Substitutions in a minibinder against a bacterial CYTH domain-containing protein

The target was a bacterial CYTH domain-containing protein: MLNYFCYTSYNIHSVKVMLKGNNKKRIEIELRSIFDKAKYDQLTSLLKKNARDLGSDDKDVFFFLLPKKVVKVVNNVSKKTAEIVIKLNRLGRGSSDFEEMEISIDPKDFDKAVRLFSDLNFSQIQIVYQKRHNFEYKGVSLALKYTNSWGYHLELEVLVSRKSQQKLAQEKIRKVAEELDVKIISEQKLTEFAKKIDLNYKKGIYTNK

The starting design was a three-helix minibinder of 65 residues: MRSAPVQLAESVRSLPPSPEGEEFARNQIEAVEQRLERMAASGNGDPETVRELRELLEALREYAA

The two are predicted to dock like this:
């Protein structure tokens, strides 16, 4: 149950309540599907033809982990932007509720920011490379992704203003998933994948025999 | 005090063999290689970060070998 920070960085919860630095509340209803490269290529072609193409969103990310905080330094290679993001698990409403603060930086300073945080004695890091292409399809936001940790996958998301809208949002997402012929991964299976990433790092640090 | 990439490299070098450790190492090798390639292509990579990532990559490769 410890070390939710890696898990929070890949957030498995289907319902997320987030406060941005300007205190705007955002409720994200998100489900995921994992598949092979062949399906990824098929979806790329299908979505470029049939969905609104929102463009590439490839990222290099350094995660710097603390007991109850996640700092990530992000280089958006596609958009030529960079940012520092801190996620705070302090809202007291459950593990899916968090505060997020963002600072935009000049992409030329990405390496300096990584240097800065590298020298601050964090307990662990994770290095992530991510290919991402965004679409909107029938009212659902789609992120078609590859990462070094998760492989090929799709994130399907709907933003709602109230948690009572969760059921209808999930029904919309599942309908789109059915049209795309992708299987939604259960929270249990997502937890197992997240523990694998976190467990692999923990076993790398906390060797047992 | 050692930087985070160097601390990770040291941790990996002391890690007993395991299938889970090898999977972690392979995933991180992929990410570190991609990062180093992008730093080289940009020409703006911080030399100290490059050196530290190369040290980390070496440790990961030795572990997964």

The target's site centred on strands bearing Phe62, Phe64, Ile125, Ile127 and Val128. This hydrophobic surface was bordered by charged Asp60, Asp111 and Arg115, the Asn148 loop, and the helix carrying Tyr201. All structures and changes in binding described here came from prediction, not measurement.

1. The first candidate combined p.Met1Phe, p.Gln34Arg and p.Arg35Glu. Binder Met1 had rested on target Asn121 and Gln34 on target Tyr129, while Arg35 had formed salt bridges with the target's Asp60 and Asp111 and leaned on its Phe62 and Phe110. The modelled interface deteriorated sharply, leaving no reliable binding mode. Placing a carboxylate beside the aspartates was the likeliest cause, although the charge reversal was not tested alone.

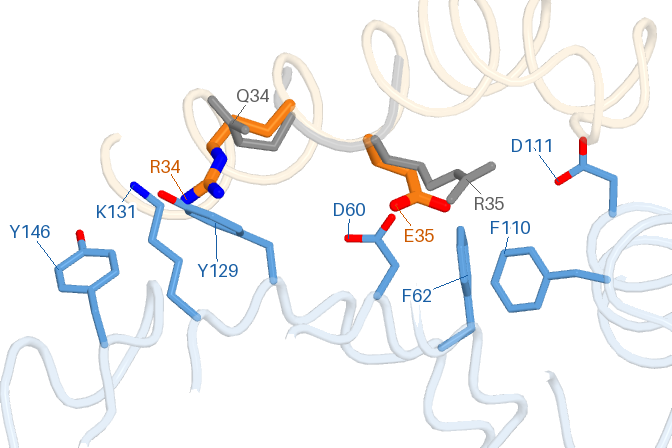
Binder p.Arg35Glu and p.Gln34Arg, with old side chains in gray and new ones in orange, near target Asp60, Asp111 and Tyr129 in blue. These views use one predicted model apiece and draw its polar contacts as dashes; only those that persist from model to model count as bonds in the text.

2. Next came p.Glu20Trp and p.Gln28Val in the binder's second helix. Glu20 had only grazed target Asn200, whereas Gln28 had hydrogen-bonded to the backbone of target Ile127. The pair was predicted to be very harmful, and the binder could not be placed with confidence. Valine cannot supply that hydrogen bond and suits helices poorly, but the bulky tryptophan may also have contributed.

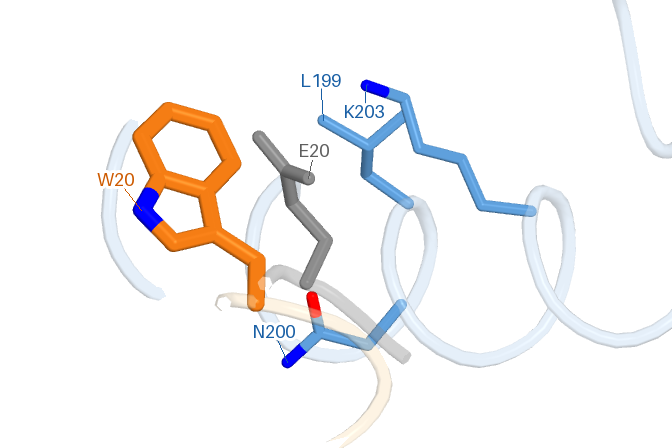
Binder p.Glu20Trp beside target Leu199, Asn200 and Lys203.

3. The substitutions p.Leu8Asn and p.Leu15Glu replaced leucines in the first helix and the following loop, which had lain against target Ile125 and Gly204, respectively. The modelled interface deteriorated, and its geometry became uncertain. Both changes put polar groups where hydrocarbon had met the target, so lost hydrophobic packing was a plausible explanation.

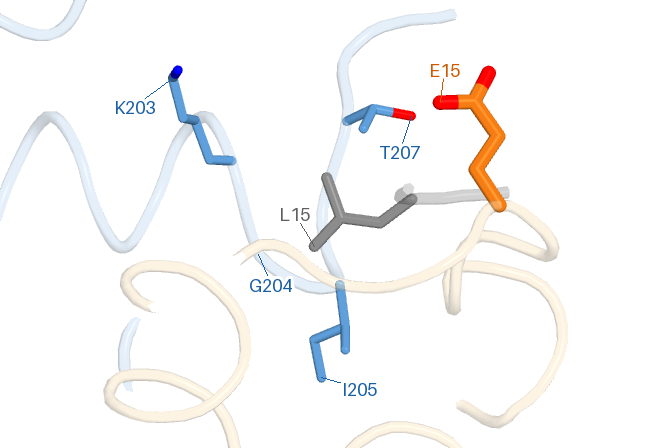
Binder p.Leu15Glu with target Lys203, Gly204 and Ile205.

4. This candidate paired p.Glu23Tyr with p.Arg35Lys. Binder Glu23 had brushed target Lys196 and Asn200, and Arg35 had bridged target Asp60 and Asp111. The combination was predicted to be harmful, with no dependable pose. Lysine kept the charge, so the broad guanidinium group of arginine may have mattered for spanning the aspartates, though the tyrosine could not be excluded as the cause.

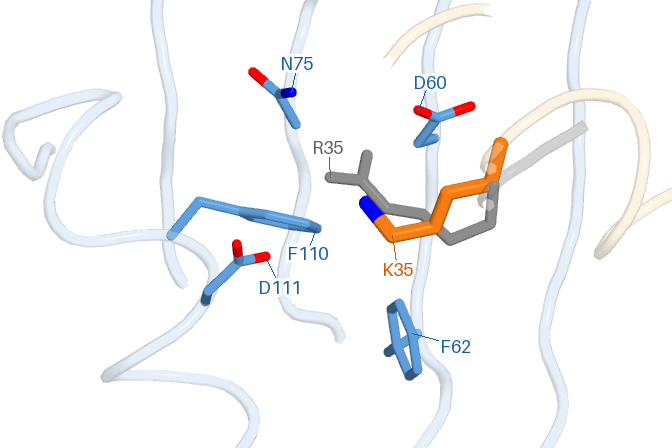
Binder p.Arg35Lys among target Asp60, Phe62, Phe110 and Asp111.

5. In the third helix, p.Glu48Tyr and p.Leu56Lys changed a glutamate that had rested against target Arg115 and a leucine that had scarcely reached target Ile127. The modelled interface deteriorated badly, and no clear arrangement emerged. Removing an acid near the arginine could have been costly, as could introducing a charge by the hydrophobic strand.

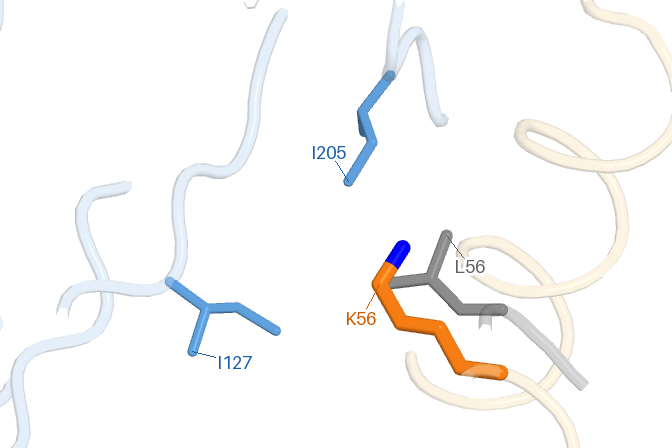
Binder p.Leu56Lys near target Ile127 and Ile205.

6. Here p.Pro5Leu, p.Gln28Trp and p.Arg38Met came together. Binder Pro5 had touched target Ile125, Gln28 had bonded to the target's Ile127 backbone, and Arg38 had lain across target Val77 while forming a salt bridge with target Asp60. The set was predicted to be strongly harmful. With no trustworthy pose to inspect, crowding by tryptophan and the loss of polar bonds remained possibilities only.

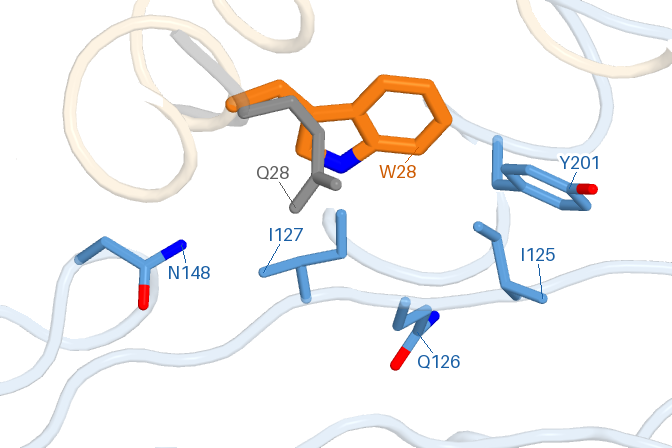
Binder p.Gln28Trp with target Ile127, Asn148 and Tyr201.

7. The substitution p.Pro16Leu altered a loop residue with no lasting target contact, and p.Glu52His altered a salt-bridge partner of target Arg115. The modelled interface deteriorated severely, and the binder's position was unresolved. A mostly neutral histidine probably paired poorly with arginine, while losing proline may have loosened the loop.

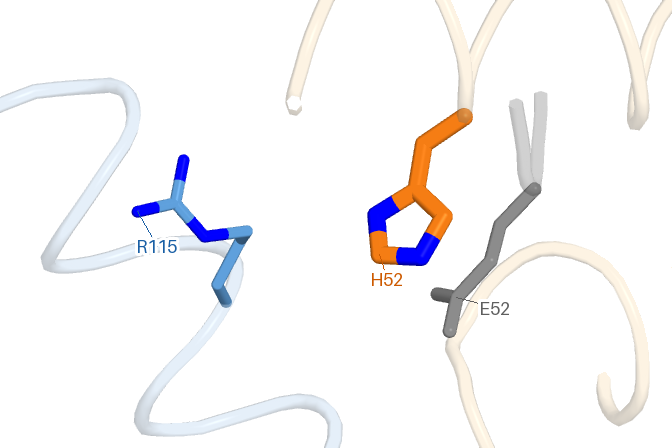
Binder p.Glu52His beside target Arg115.

8. Still on the starting design, this candidate introduced p.Phe24Tyr, p.Arg38His and p.Thr49Ser. Binder Phe24 had packed against target Tyr201, Arg38 had engaged target Asp60 and Val77, and Thr49 had hydrogen-bonded to target Arg115. The modelled interface improved, and this became the parent sequence. Tyr24 kept its aromatic partner and also reached target Gly204. His38 hydrogen-bonded to target Asp60 and lay against target Val77 and Tyr129, while Ser49 retained the bond to arginine and touched target Asp111. Elsewhere, binder Gln7 gained a bond to the target's Ser118 backbone, and Pro5 left target Ile125. Keeping existing partners while adding neighbours may have helped, but no single substitution could be credited.

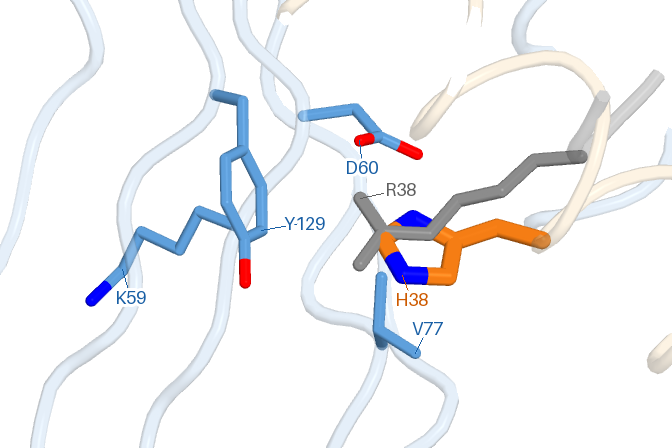
Binder p.Arg38His with target Asp60, Val77 and Tyr129.

9. The first helix received p.Ala4Glu and p.Gln7Trp. Ala4 had sat against target Phe62 and Ile125, its backbone bonded to target Ser118, while Gln7 had bonded to that serine's backbone and touched target Tyr206. These substitutions were predicted to be very harmful, and no convincing complex formed. A charge probably suited the hydrophobic patch poorly, and tryptophan may have been unable to reproduce the glutamine's bond.

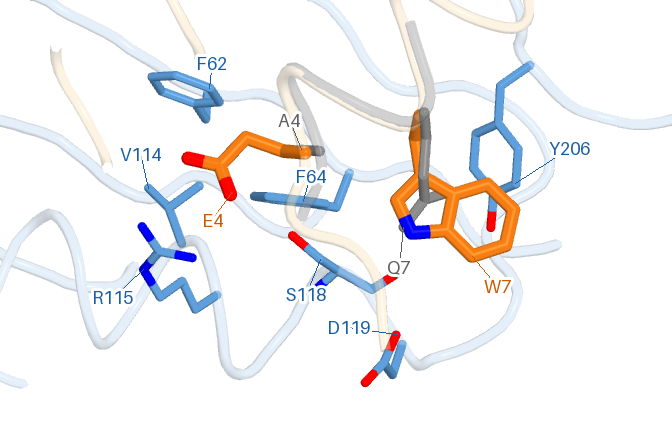
Binder p.Ala4Glu and p.Gln7Trp near target Phe62, Phe64, Ser118 and Tyr206.

10. The next candidate carried p.Ala9Lys and p.Glu30Val. Binder Ala9 had made no consistent target contact, whereas Glu30 had hydrogen-bonded to target Tyr146 and touched target Asn148. The pair was predicted to be helpful, and both entered the parent sequence. Lys9 found no steady partner, Val30 kept only the asparagine contact, and binder Leu15 lost its packing against target Lys203. The contacts did not explain the gain.

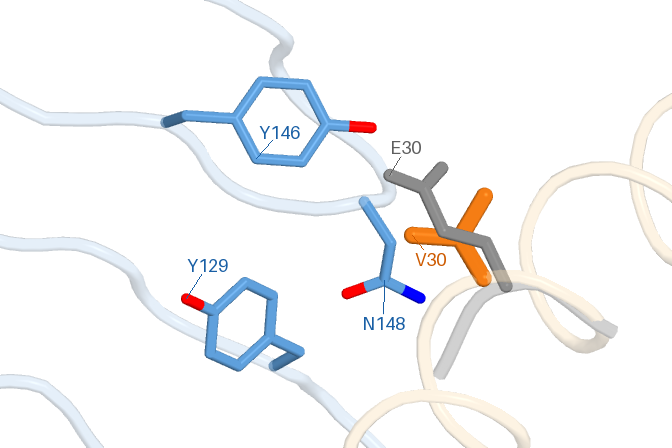
Binder p.Glu30Val beside target Tyr129, Tyr146 and Asn148.

11. This candidate combined p.Ala4Val, p.Ser14Arg, p.Gln28Leu and the reversion p.Val30Glu. Binder Ala4 had faced target Phe62 and Ile125, Ser14 had lacked a regular partner, Gln28 had by now only skimmed target Ile127, Asn148 and Tyr201, and Val30 had rested on target Asn148. The modelled interface deteriorated greatly, with no credible pose. A branched side chain close to the backbone at position 4, or the lost amide at 28, might have contributed, but the effects could not be separated.

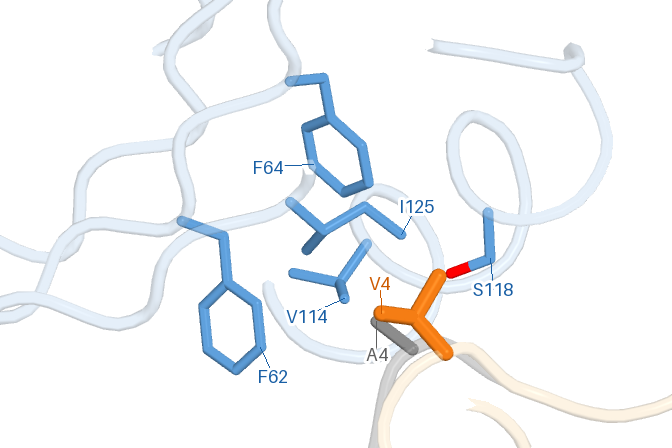
Binder p.Ala4Val among target Phe62, Phe64, Ser118 and Ile125.

12. The substitutions p.Ala4Asp, p.Glu20Thr and p.Glu48Gly were spread across the binder's helices. In the parent sequence, Ala4 met target Phe62 and Ile125, Glu20 leaned on target Lys203, and Glu48 formed a salt bridge with target Arg115. Together they were predicted to be highly harmful, leaving the docking uncertain. Aspartate presumably resisted burial among hydrophobic residues, and glycine could neither pair with arginine nor support the helix well.

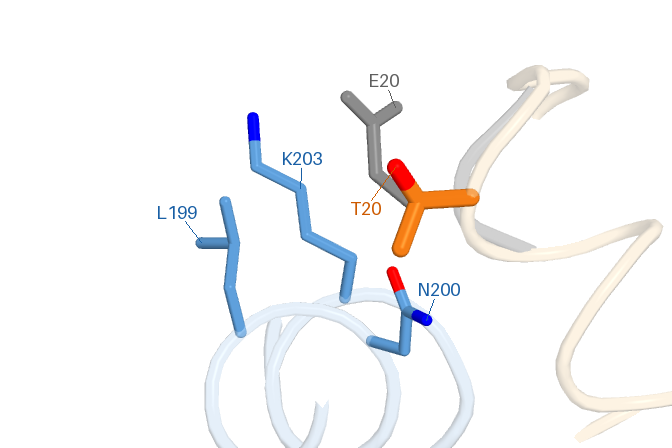
Binder p.Glu20Thr near target Leu199, Asn200 and Lys203.

13. Another candidate joined p.Ala4Leu to p.Glu23Phe. Binder Ala4 had the same hydrophobic contacts and backbone bond to target Ser118, and Glu23 had hydrogen-bonded to target Asn200. The modelled interface deteriorated, although a defined pose remained. Leu4 contacted target Phe62, Phe64 and Ile125, and Phe23 contacted target Ile197, Asn200 and Tyr201, but neither position kept its hydrogen bond. A larger residue could therefore fit at position 4, yet the added packing apparently did not repay the lost polar interactions.

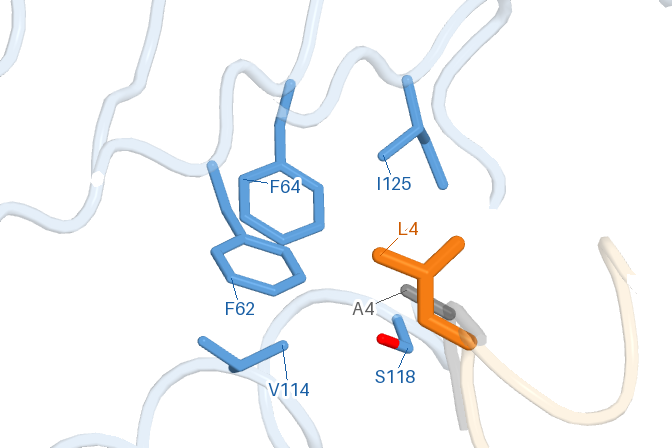
Binder p.Ala4Leu with target Phe62, Phe64, Ser118 and Ile125.

14. Here the substitutions were p.Ser14Ala, p.Asn27Gln, p.Glu37Arg and p.Met39Ala. Binder Asn27 had rested on target Asn148 and bonded to it through its own backbone, Met39 had grazed target Asp111, and the others had no persistent contacts. The set was predicted to be helpful and was carried into the parent sequence. Gln27 preserved the asparagine's interactions, while Ala14, Arg37 and Ala39 had no steady partners. Binder Ser11 newly packed against target Tyr206, so the benefit may have been indirect, perhaps through residues better suited to helices.

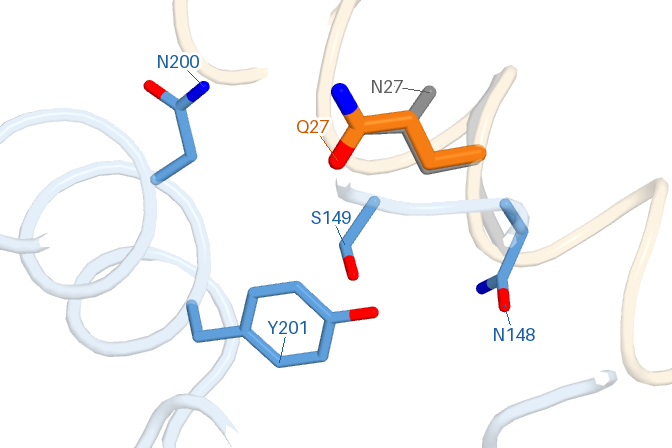
Binder p.Asn27Gln beside target Asn148, Ser149, Asn200 and Tyr201.

15. This candidate introduced p.Ala4His, p.Gln27Thr and p.Ala31Val. Binder Ala4 had nestled against target Phe62 and Ile125, Gln27 against target Asn148, and Ala31 against target Ile127 and Val128. The modelled interface deteriorated steeply, and no reliable placement remained. Enlarging the alanines may have held the helices off the target's strands, and the branched threonine and valine may have destabilized the second helix.

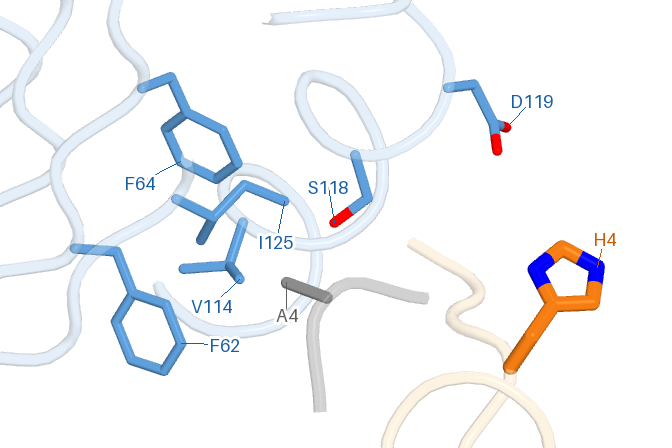
Binder p.Ala4His among target Phe62, Phe64, Ser118 and Ile125.

The best design overall was candidate 14: MRSAPVQLKESVRALPPSPEGEEYARQQIVAVEQRLRHAAASGNGDPESVRELRELLEALREYAA

It carried p.Ala9Lys, p.Ser14Ala, p.Phe24Tyr, p.Asn27Gln, p.Glu30Val, p.Glu37Arg, p.Arg38His, p.Met39Ala and p.Thr49Ser. Its interface was modelled with confidence and was predicted to be far better than that of the starting design.

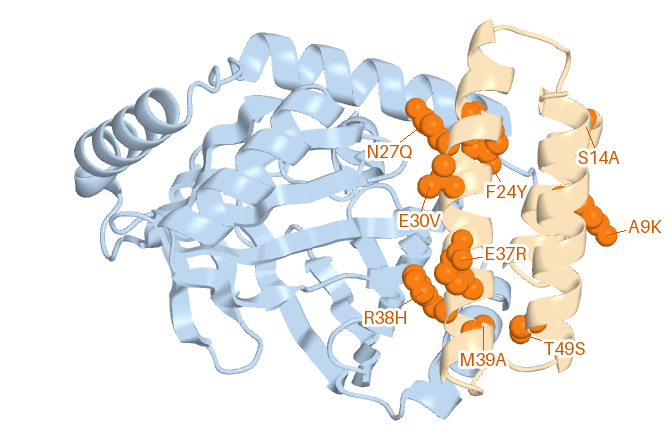
The final complex, with the target in pale blue, the binder in pale orange and side chains that differ from the start as orange spheres.

Against the target's hydrophobic strands, the predictions favored a binder with small alanines at positions 4 and 31 and a leucine at 8. At the charged border, they favored binder Arg35 spanning target Asp60 and Asp111, a hydrogen-bonding ring such as His38 beside target Asp60, and binder Asp46, Glu48, Ser49 and Glu52 around target Arg115. Elsewhere, the preferred design set polar Gln7 and Ser11 against target Tyr206, aromatic Tyr24 and the Gln28 amide against target Tyr201, and Gln27 and Val30 against target Asn148.

The predictions disfavored candidates that added charge or bulk at binder position 4, made the contacting leucines polar, replaced Arg35, put hydrophobic residues at 28, or removed the acids facing target Arg115. Because every candidate carried more than one substitution, these preferences applied to combinations, and the role of each position remained an inference.